Antibody variants against an HxlR family transcriptional regulator

The target is an HxlR family transcriptional regulator from Chitinophaga.

Target sequence: MYQKKIPEVLDCGIAVAVKVIGGKWKAWIIDCIRRGVARPSAIHREMEVVNPRIINLHLKELEEMGIVYKEIFAEVPARVEYRLTTVGRSLLPVINVLEQWGNENKEYVNGHHAEYILGNN

Starting antibody Fv, with heavy chain (HC) and light chain (LC) each numbered sequentially: VH: EVQLVESGGGLVQPGRSLRLSCTASGFTFSDYTMSWVRQAPGKGLEWVAEITTTISDLHTEYAESVKGRFTISRDDSKSIVYLQMNSLRTEDTALYYCTRESPILIESVGIDTLAMDVWGKGTTVTVSS VL: DIQMTQSPSSVSASVGDRVTITCRASQSIRRFLNWYQQKPGKAPKLLIYAASYLQSGVPSRFSGSGSGTDFTLTISSLQPEDFASYFCQQDAEYPLTFGGGTKVEME

In silico complex, binder last:
């Protein structure tokens, strides 16, 4: 049986934040939910380039970390909507700052990537 | 070399049980979702079950035709995925393939998807009187 | 459940022919469709993922197209090693489902 040890990275605040919002899709999913795009099917439509099974996996991860929770409405069939927890809502200023930095620097960053790829001869 | 090797198939009477094993080698087994796909003689492919990774909390999904009778599980320390098949029926007769399901990110267009990119040779289960 | 309807169920063709196989989903699966090749007595092999992207090592005579509900696999010039069965598969939602298959056989 393999047990995950507690690595030094998991105790670091930056590492914890990256676990929650890191990668390509988790921050986008949180942004969808704050904007009221809360049904799984609506999130899937918003993120149409991502396989719905991958989106659902990330939703489950966010739920297990206490960032989102499901609200189940008694209908036929049952309607499920995701909501941000109190901790999840506390991430919104962080996401806003990341978005602002990205918007301000995207031409610089994308330009350097393109120059690196083209000029690497 | 990446390999999946199934075992545990055989001839059994209806109502009995079998346990299939799939031994993986040549890749980091614990990083991948594993699935079972079956093919009845002369027929097409039918997805049976899958199990995600330990990091993804070992979530399982089943085809409706096997739900409640079959259980998929994995042992990452041995690099083995199992299929416990209970209450077998004649319609469960098939060649059972073990598959690795891989995420594929197409960075140029931002597409993130899934595909069964590695298959074993299969193990035969025959359910008859 | 998403039903995948594949046609034709078989096709007789000669080396050098263009072969087209279609796959229709009962509801939109966007681009989340894979194609597999299965030669007699062998396991399936991934050919195409995300409707149109070739797996490593797959010859360029294979191509895939489509999105939503209608998808096509094309072999532009059939080779002797292409006589096999072909299956589409949606991977957008559980349960994962395959088309009924198309057997491409020598005329």
């Amino acid at each position: 049986m393999y047990q995950k040890k507690i690595p030094e990275v998991l105790d670091c605040g930056i590492a914890v934040a990256v676990k929650v919002i890191g990668g390509k899709w988790k921050a986008w999913i949180i942004d969808c939910i704050r904007r009221g795009v809360a049904r799984p099917s609506a999130i899937h439509r918003e993120m149409e380039v991502v396989n719905p099974r991958i989106i659902n996996l990330h939703l489950k991860e966010l739920e297990e970390m206490g960032i989102v929770y499901k609200e189940i409405f008694a209908e036929v069939p049952a309607r499920v909507e995701y909501r941000l927890t109190t901790v999840g809502r506390s991430l919104l200023p962080v996401i806003n700052v990341l978005e602002q930095w990205g918007n301000e620097n995207k031409e610089y960053v994308n330009g350097h990537h393109a120059e690196y790829i083209l000029g690497n001869n | 070399e990446v390999q999946l090797v199934e075992s545990g198939g055989g001839l059994v009477q209806p109502g009995r049980s079998l346990r299939l094993s799939c031994t993986a080698s040549g890749f980091t087994f614990s990083d991948y979702t594993m699935s079972w796909v079956r093919q009845a003689p002369g027929k097409g492919l039918e997805w049976v079950a899958e199990i995600t990774t330990t990091i993804s909390d070992l979530h399982t999904e089943y085809a409706e035709s096997v739900k409640g009778r079959f259980t998929i599980s994995r042992d990452d320390s041995k690099s083995i995925v199992y299929l416990q098949m209970n209450s077998l029926r004649t319609e469960d007769t098939a060649l059972y393939y073990c598959t690795r399901e891989s995420p594929i990110l197409i960075e140029s267009v931002g597409i993130d998807t899934l595909a069964m990119d590695v298959w074993g040779k299969g193990t035969t289960v025959t359910v008859s009187s | 459940d998403i039903q995948m309807t594949q046609s034709p169920s078989s096709v007789s063709a000669s080396v050098g022919d263009r072969v087209t196989i279609t796959c229709r989903a009962s509801q939109s699966i966007r681009r989340f469709l894979n194609w597999y090749q299965q030669k007699p007595g062998k396991a399936p092999k991934l050919l195409i993922y995300a409707a149109s992207y070739l797996q490593s090592g797959v010859p360029s005579r294979f191509s895939g197209s489509g999105s939503g509900t209608d998808f096509t696999l094309t072999i532009s010039s059939l080779q002797p090693e292409d006589f096999a069965s072909y299956f589409c598969q949606q991977d957008a939602e559980y349960p994962l489902t395959f088309g009924g298959g198309t057997k491409v056989e020598m005329e």

All structures, and the effects of every sequence change, are computed predictions rather than measurements.

Problem 1. In the starting design, HC H59 lies against target K60 and hydrogen bonds to it, while LC F32 covers target V50, N51 and P52. Will HC H59Q + LC F32N let the binder engage the target more strongly?

Solution. No, it is predicted to engage far less strongly, and the starting design stays. The variant cannot be placed reliably on the target, so its contacts are unknown. A small polar asparagine probably cannot replace the broad face of phenylalanine, but either substitution could be responsible.

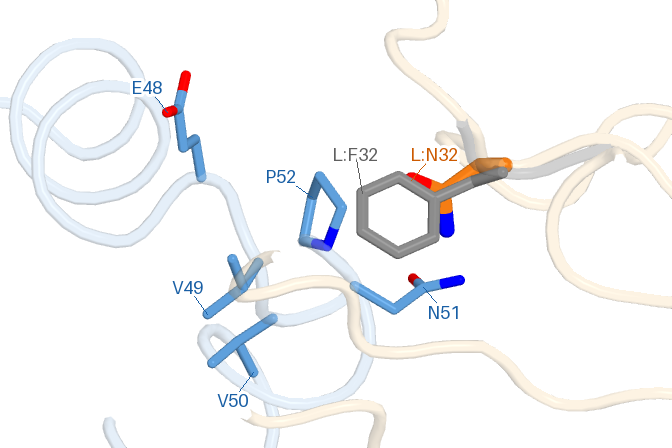
LC F32N is laid onto the earlier design's pose beside target E48 to P52, with the old side chain gray, the new one orange and target residues blue. In every panel, a dashed line is a polar contact in that particular model; some don't hold up in repeat predictions, and the text doesn't count them.

Problem 2. HC I111, in CDR-H3, only grazes target V49. How does HC I111F alter the way the binder recognises the target?

Solution. Predicted recognition worsens relative to the starting design. No dependable binding arrangement emerges, so contacts cannot explain the loss. Phenylalanine is still hydrophobic, which suggests that its size or flat shape is the difficulty.

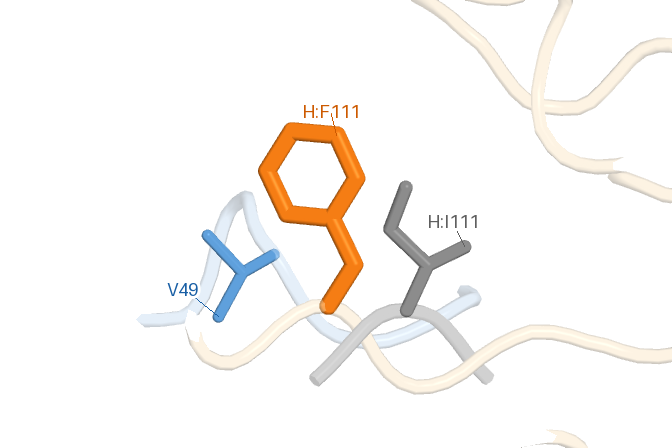
HC I111F is shown with target V49.

Problem 3. HC I111Y replaces the same isoleucine, at the edge of target V49, with a ring bearing a hydroxyl. Characterise the binding outcome.

Solution. Binding is expected to be impaired compared with the start, and isoleucine stays. The variant's placement is again uncertain. Both aromatic residues fare poorly, so this part of the loop may have little room for a ring.

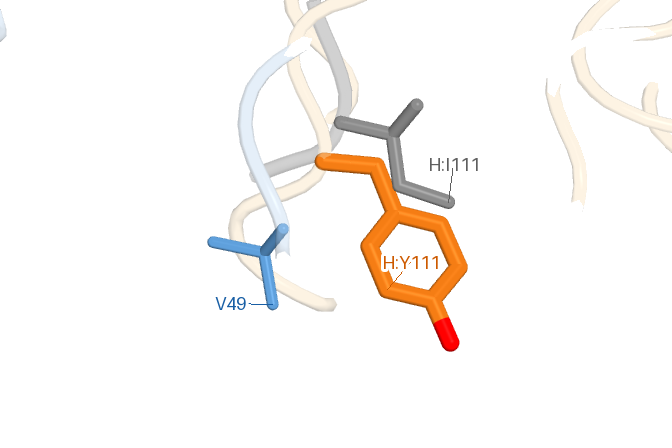
HC I111Y is shown with target V49.

Problem 4. HC S56, in CDR-H2, makes only glancing contact with target L57 and E61 on a helix. Will HC S56R let the binder engage the target more strongly?

Solution. No, it is predicted to engage about as strongly as the start, and serine is retained. Arginine lies along both target residues and forms a salt bridge with E61. Elsewhere, LC R30 gains a hydrogen bond to the backbone of target E48, while HC L114 loses contact with target R53. That loss, or the cost of desolvating and ordering a long charged side chain, may cancel the gains.

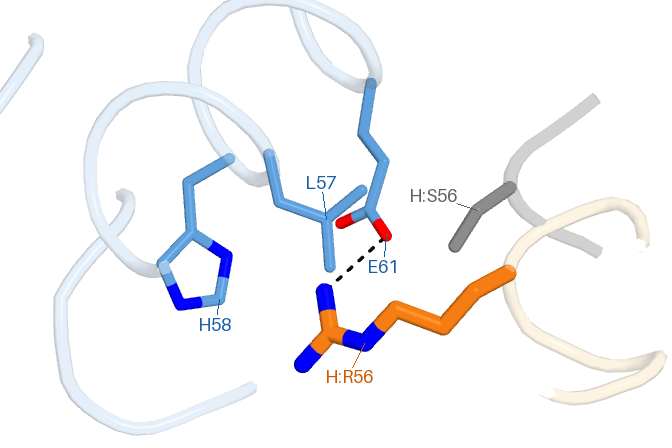
HC S56R is shown with target L57, H58 and E61.

Problem 5. LC R30, in CDR-L1, hydrogen bonds to the backbone of target H44 and rests against target R45 and E48. LC Y94, in CDR-L3, flanks target R53. How does LC R30N + LC Y94F alter recognition?

Solution. Predicted recognition improves, and this variant becomes the best design so far. LC N30 only brushes target E48, LC F94 keeps the contact with target R53, and HC S56 settles against target L57. Removing a positive charge beside target R45 might help, as might shedding a hydroxyl that is costly to bury. Since the substitutions come together, neither can take the credit alone.

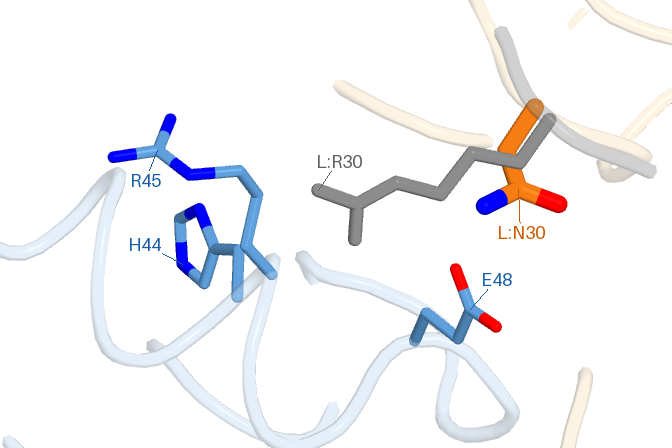
LC R30N is shown with target H44, R45 and E48.

Problem 6. HC I55, in CDR-H2, just reaches target E61. HC D112, in CDR-H3, forms a salt bridge with target K24, hydrogen bonds to target W25 and nestles against target W25, V50 and I54. Its backbone also hydrogen bonds to those of target V49 and N51. Characterise the binding outcome of HC I55L + HC D112W.

Solution. Modelled binding is impaired relative to the best design so far, and both substitutions are dropped. HC L55 has no consistent target contact. HC W112 keeps the backbone bonds and leans on target K24 and W25, but lacks the salt bridge and the side-chain hydrogen bond. HC T113 also loses its hydrogen bond to target N51, and LC A92 its contact with target P52. Trading a compact, well-paired acid for a bulky ring is the likelier cause, although this variant does not isolate it.

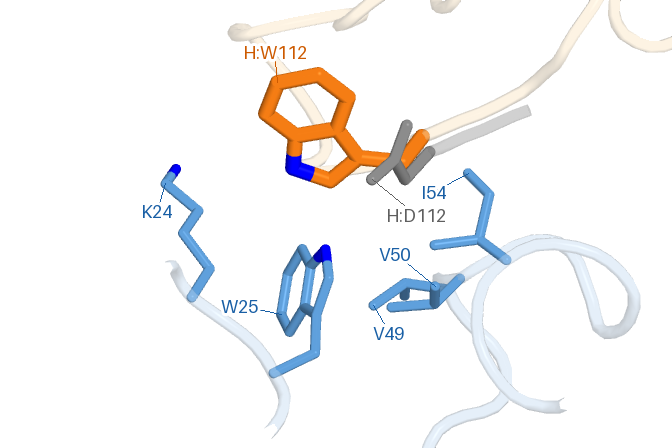
HC D112W is shown with target K24, W25, V49, V50 and I54.

Problem 7. HC L114, in CDR-H3, sits against target R53 and I54. Will HC L114P let the binder engage the target more strongly?

Solution. No, predicted engagement is about the same, and the best design so far keeps leucine. Proline touches target N51 and I54. LC N30 gains a hydrogen bond to the backbone of target E48, while HC D112 loses contact with target V50. Another modestly sized nonpolar residue seems to fill this space about equally well.

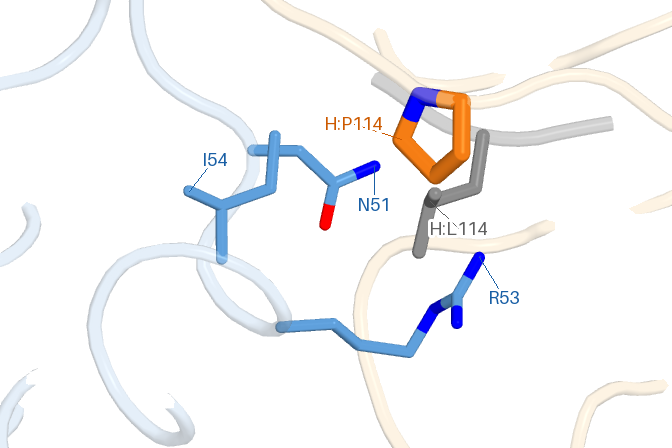
HC L114P is shown with target N51, R53 and I54.

Problem 8. LC D91, in CDR-L3, hydrogen bonds through its backbone to target N51 and R53, and through its side chain to target N51. How does LC D91S alter recognition?

Solution. Recognition is predicted to improve, and the substitution joins the best design so far. Serine makes the same hydrogen bonds, so the contacts do not explain the gain. One possibility is that a neutral hydroxyl does the job without the cost of stripping water from a carboxylate.

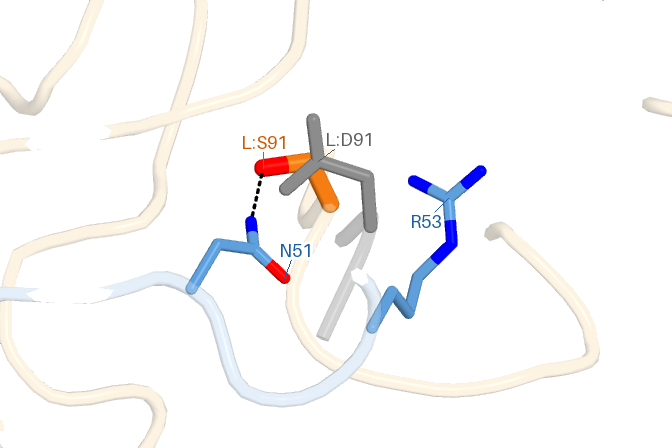
LC D91S is shown with target N51 and R53.

Problem 9. HC E101, in CDR-H3, forms a salt bridge with target R53. Characterise the binding outcome of HC E101Q.

Solution. Predicted binding is impaired, so the best design so far keeps glutamate. Glutamine loses the salt bridge and scarcely meets target R53. Because the two side chains are similar in size and shape, the negative charge is probably what matters.

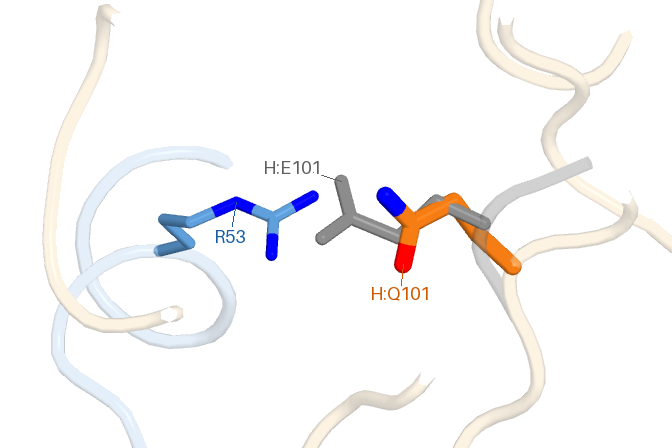
HC E101Q is shown with target R53.

Problem 10. HC L105, in CDR-H3, rests against target K24. Will HC L105Y let the binder engage the target more strongly?

Solution. Yes, it is predicted to engage more strongly, and this variant becomes the best design so far. Tyrosine keeps the contact with target K24 and also reaches target W25. Its ring plausibly offers a broader surface for both the lysine's hydrocarbon chain and the neighbouring tryptophan.

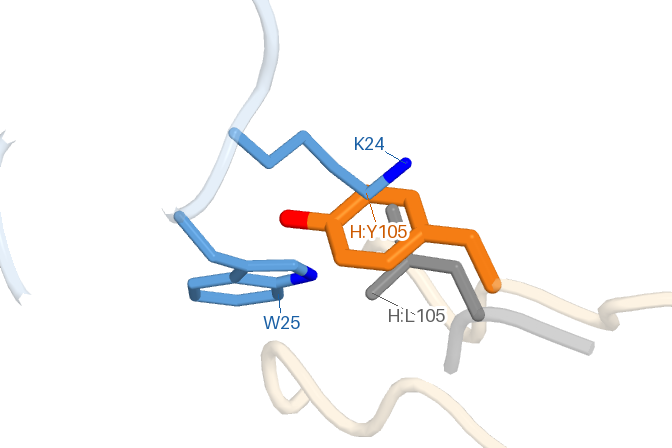
HC L105Y is shown with target K24 and W25.

Problem 11. HC L114 still lies against target R53 and I54. How does HC L114Y alter recognition?

Solution. Computed recognition worsens against the best design so far, and leucine stays. Tyrosine touches the same target residues. HC H59 gains contact with target L57 and HC T113 hydrogen bonds to target N51, while LC N30 loses its bond to the backbone of target E48. These shifts give no clear explanation. Given that proline is tolerated, tyrosine may be too bulky or too polar here.

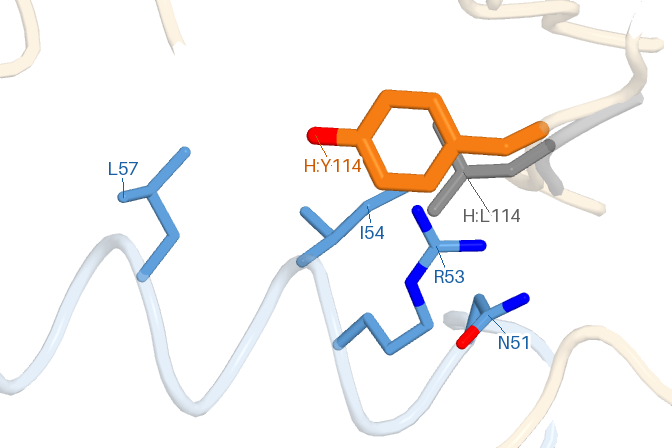
HC L114Y is shown with target N51, R53, I54 and L57.

Problem 12. LC L96, in CDR-L3, presses against target R53. Characterise the binding outcome of LC L96F.

Solution. Binding is predicted to be severely impaired, and the best design so far is unchanged. No trustworthy complex is obtained, so the new contacts are unknown. Residues from both antibody chains surround target R53, and a larger, rigid ring may crowd that pocket.

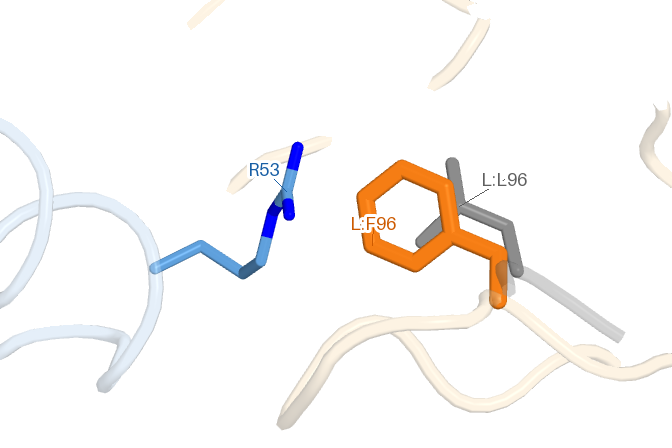
LC L96F is shown with target R53.

Problem 13. LC F32, in CDR-L1, spreads its ring over target V50, N51 and P52. Will LC F32I let the binder engage the target more strongly?

Solution. No, it is expected to engage far less strongly than the best design so far, and phenylalanine stays. The variant has no reliably modelled position on the target. This time position 32 changes alone, and hydrophobicity appears not to be enough. A flat aromatic face probably suits the spot where the target's loop enters a helix, which also fits the variant containing LC F32N.

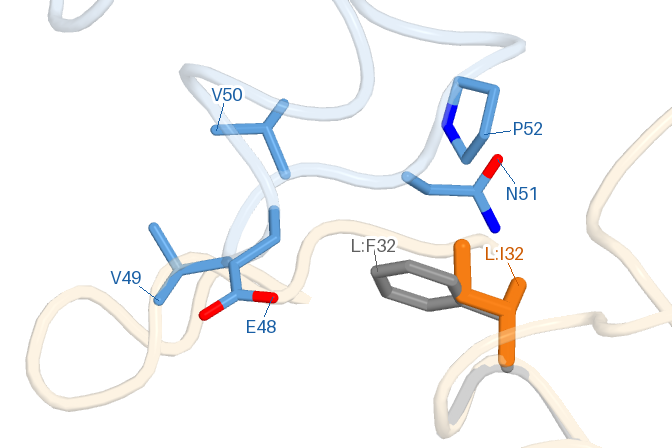
LC F32I is laid onto the earlier design's pose beside target E48 to P52.

Problem 14. LC S91 hydrogen bonds to target N51 through its side chain, and to target N51 and R53 through its backbone. How does LC S91T alter recognition?

Solution. Predicted recognition is essentially unchanged, and the best design so far keeps serine. Threonine preserves the backbone bonds, but its side chain bonds to target R53 instead. LC N30 loses its hydrogen bond to the backbone of target E48. Either small, neutral hydroxyl residue seems to suit this position, consistent with aspartate's charge being a burden.

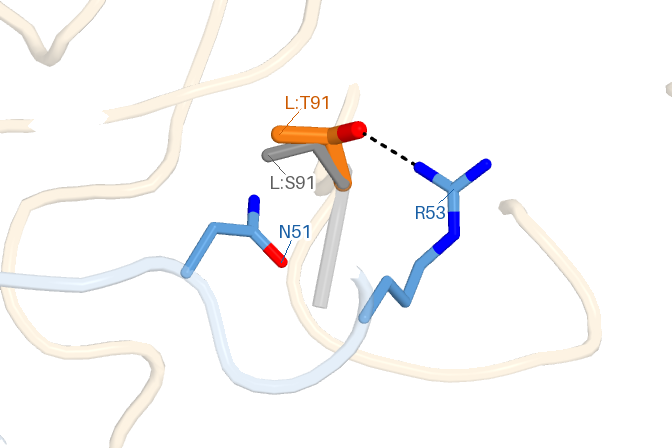
LC S91T is shown with target N51 and R53.

Problem 15. HC P103, in CDR-H3, makes no lasting contact with the target. Characterise the binding outcome of HC P103E.

Solution. Predicted binding improves on the best design so far, and the substitution is kept. Glutamate forms a salt bridge with target K24 and lies against target I54, while HC L114 gains contact with target N51. The benefit probably comes from placing an acid within reach of the lysine, although freeing the loop from proline's constraint may contribute.

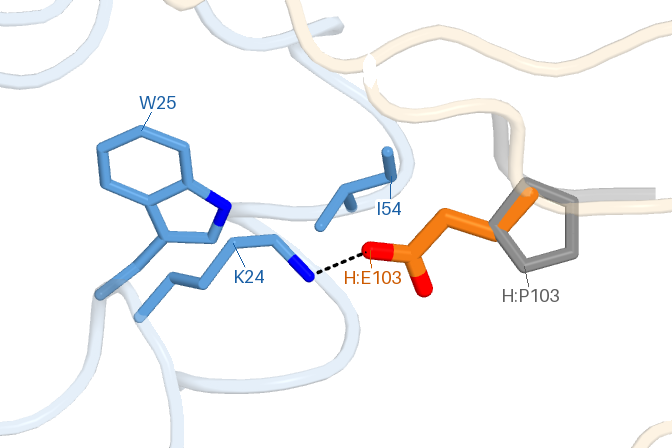
HC P103E is shown with target K24, W25 and I54.

The best design overall carries HC P103E + HC L105Y + LC R30N + LC D91S + LC Y94F. It is predicted to bind far better than the start, with a confidently modelled interface.

Final sequence: VH: EVQLVESGGGLVQPGRSLRLSCTASGFTFSDYTMSWVRQAPGKGLEWVAEITTTISDLHTEYAESVKGRFTISRDDSKSIVYLQMNSLRTEDTALYYCTRESEIYIESVGIDTLAMDVWGKGTTVTVSS VL: DIQMTQSPSSVSASVGDRVTITCRASQSINRFLNWYQQKPGKAPKLLIYAASYLQSGVPSRFSGSGSGTDFTLTISSLQPEDFASYFCQQSAEFPLTFGGGTKVEME

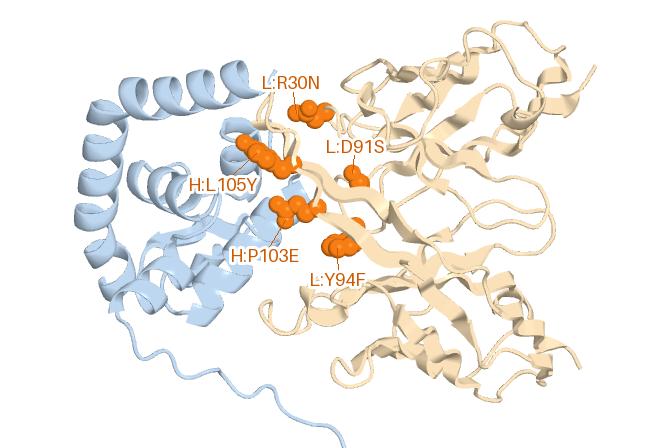
The whole final complex is shown with the target pale blue, the binder pale orange and the side chains that differ from the start as orange spheres.

The predictions favor a binder that surrounds target R53 with acids and closely fitting nonpolar side chains. HC E50 and HC E101 supply the salt bridges, while HC L114, LC F94 and LC L96 line the pocket. Nearby, they favor serine or threonine at LC 91 and phenylalanine at LC 32, over target V50 to P52. Around target K24 and W25, they favor glutamate at HC 103, tyrosine at HC 105 and probably aspartate at HC 112, whose backbone also pairs with the target's loop. LC N30 and LC F94 are supported only as a pair.

The predictions argue against neutralising HC E101, removing the ring at LC 32, or introducing aromatic bulk at HC 111, HC 114 and especially LC 96. Extra contacts alone are no guarantee, as arginine at HC 56 adds a salt bridge without a predicted gain.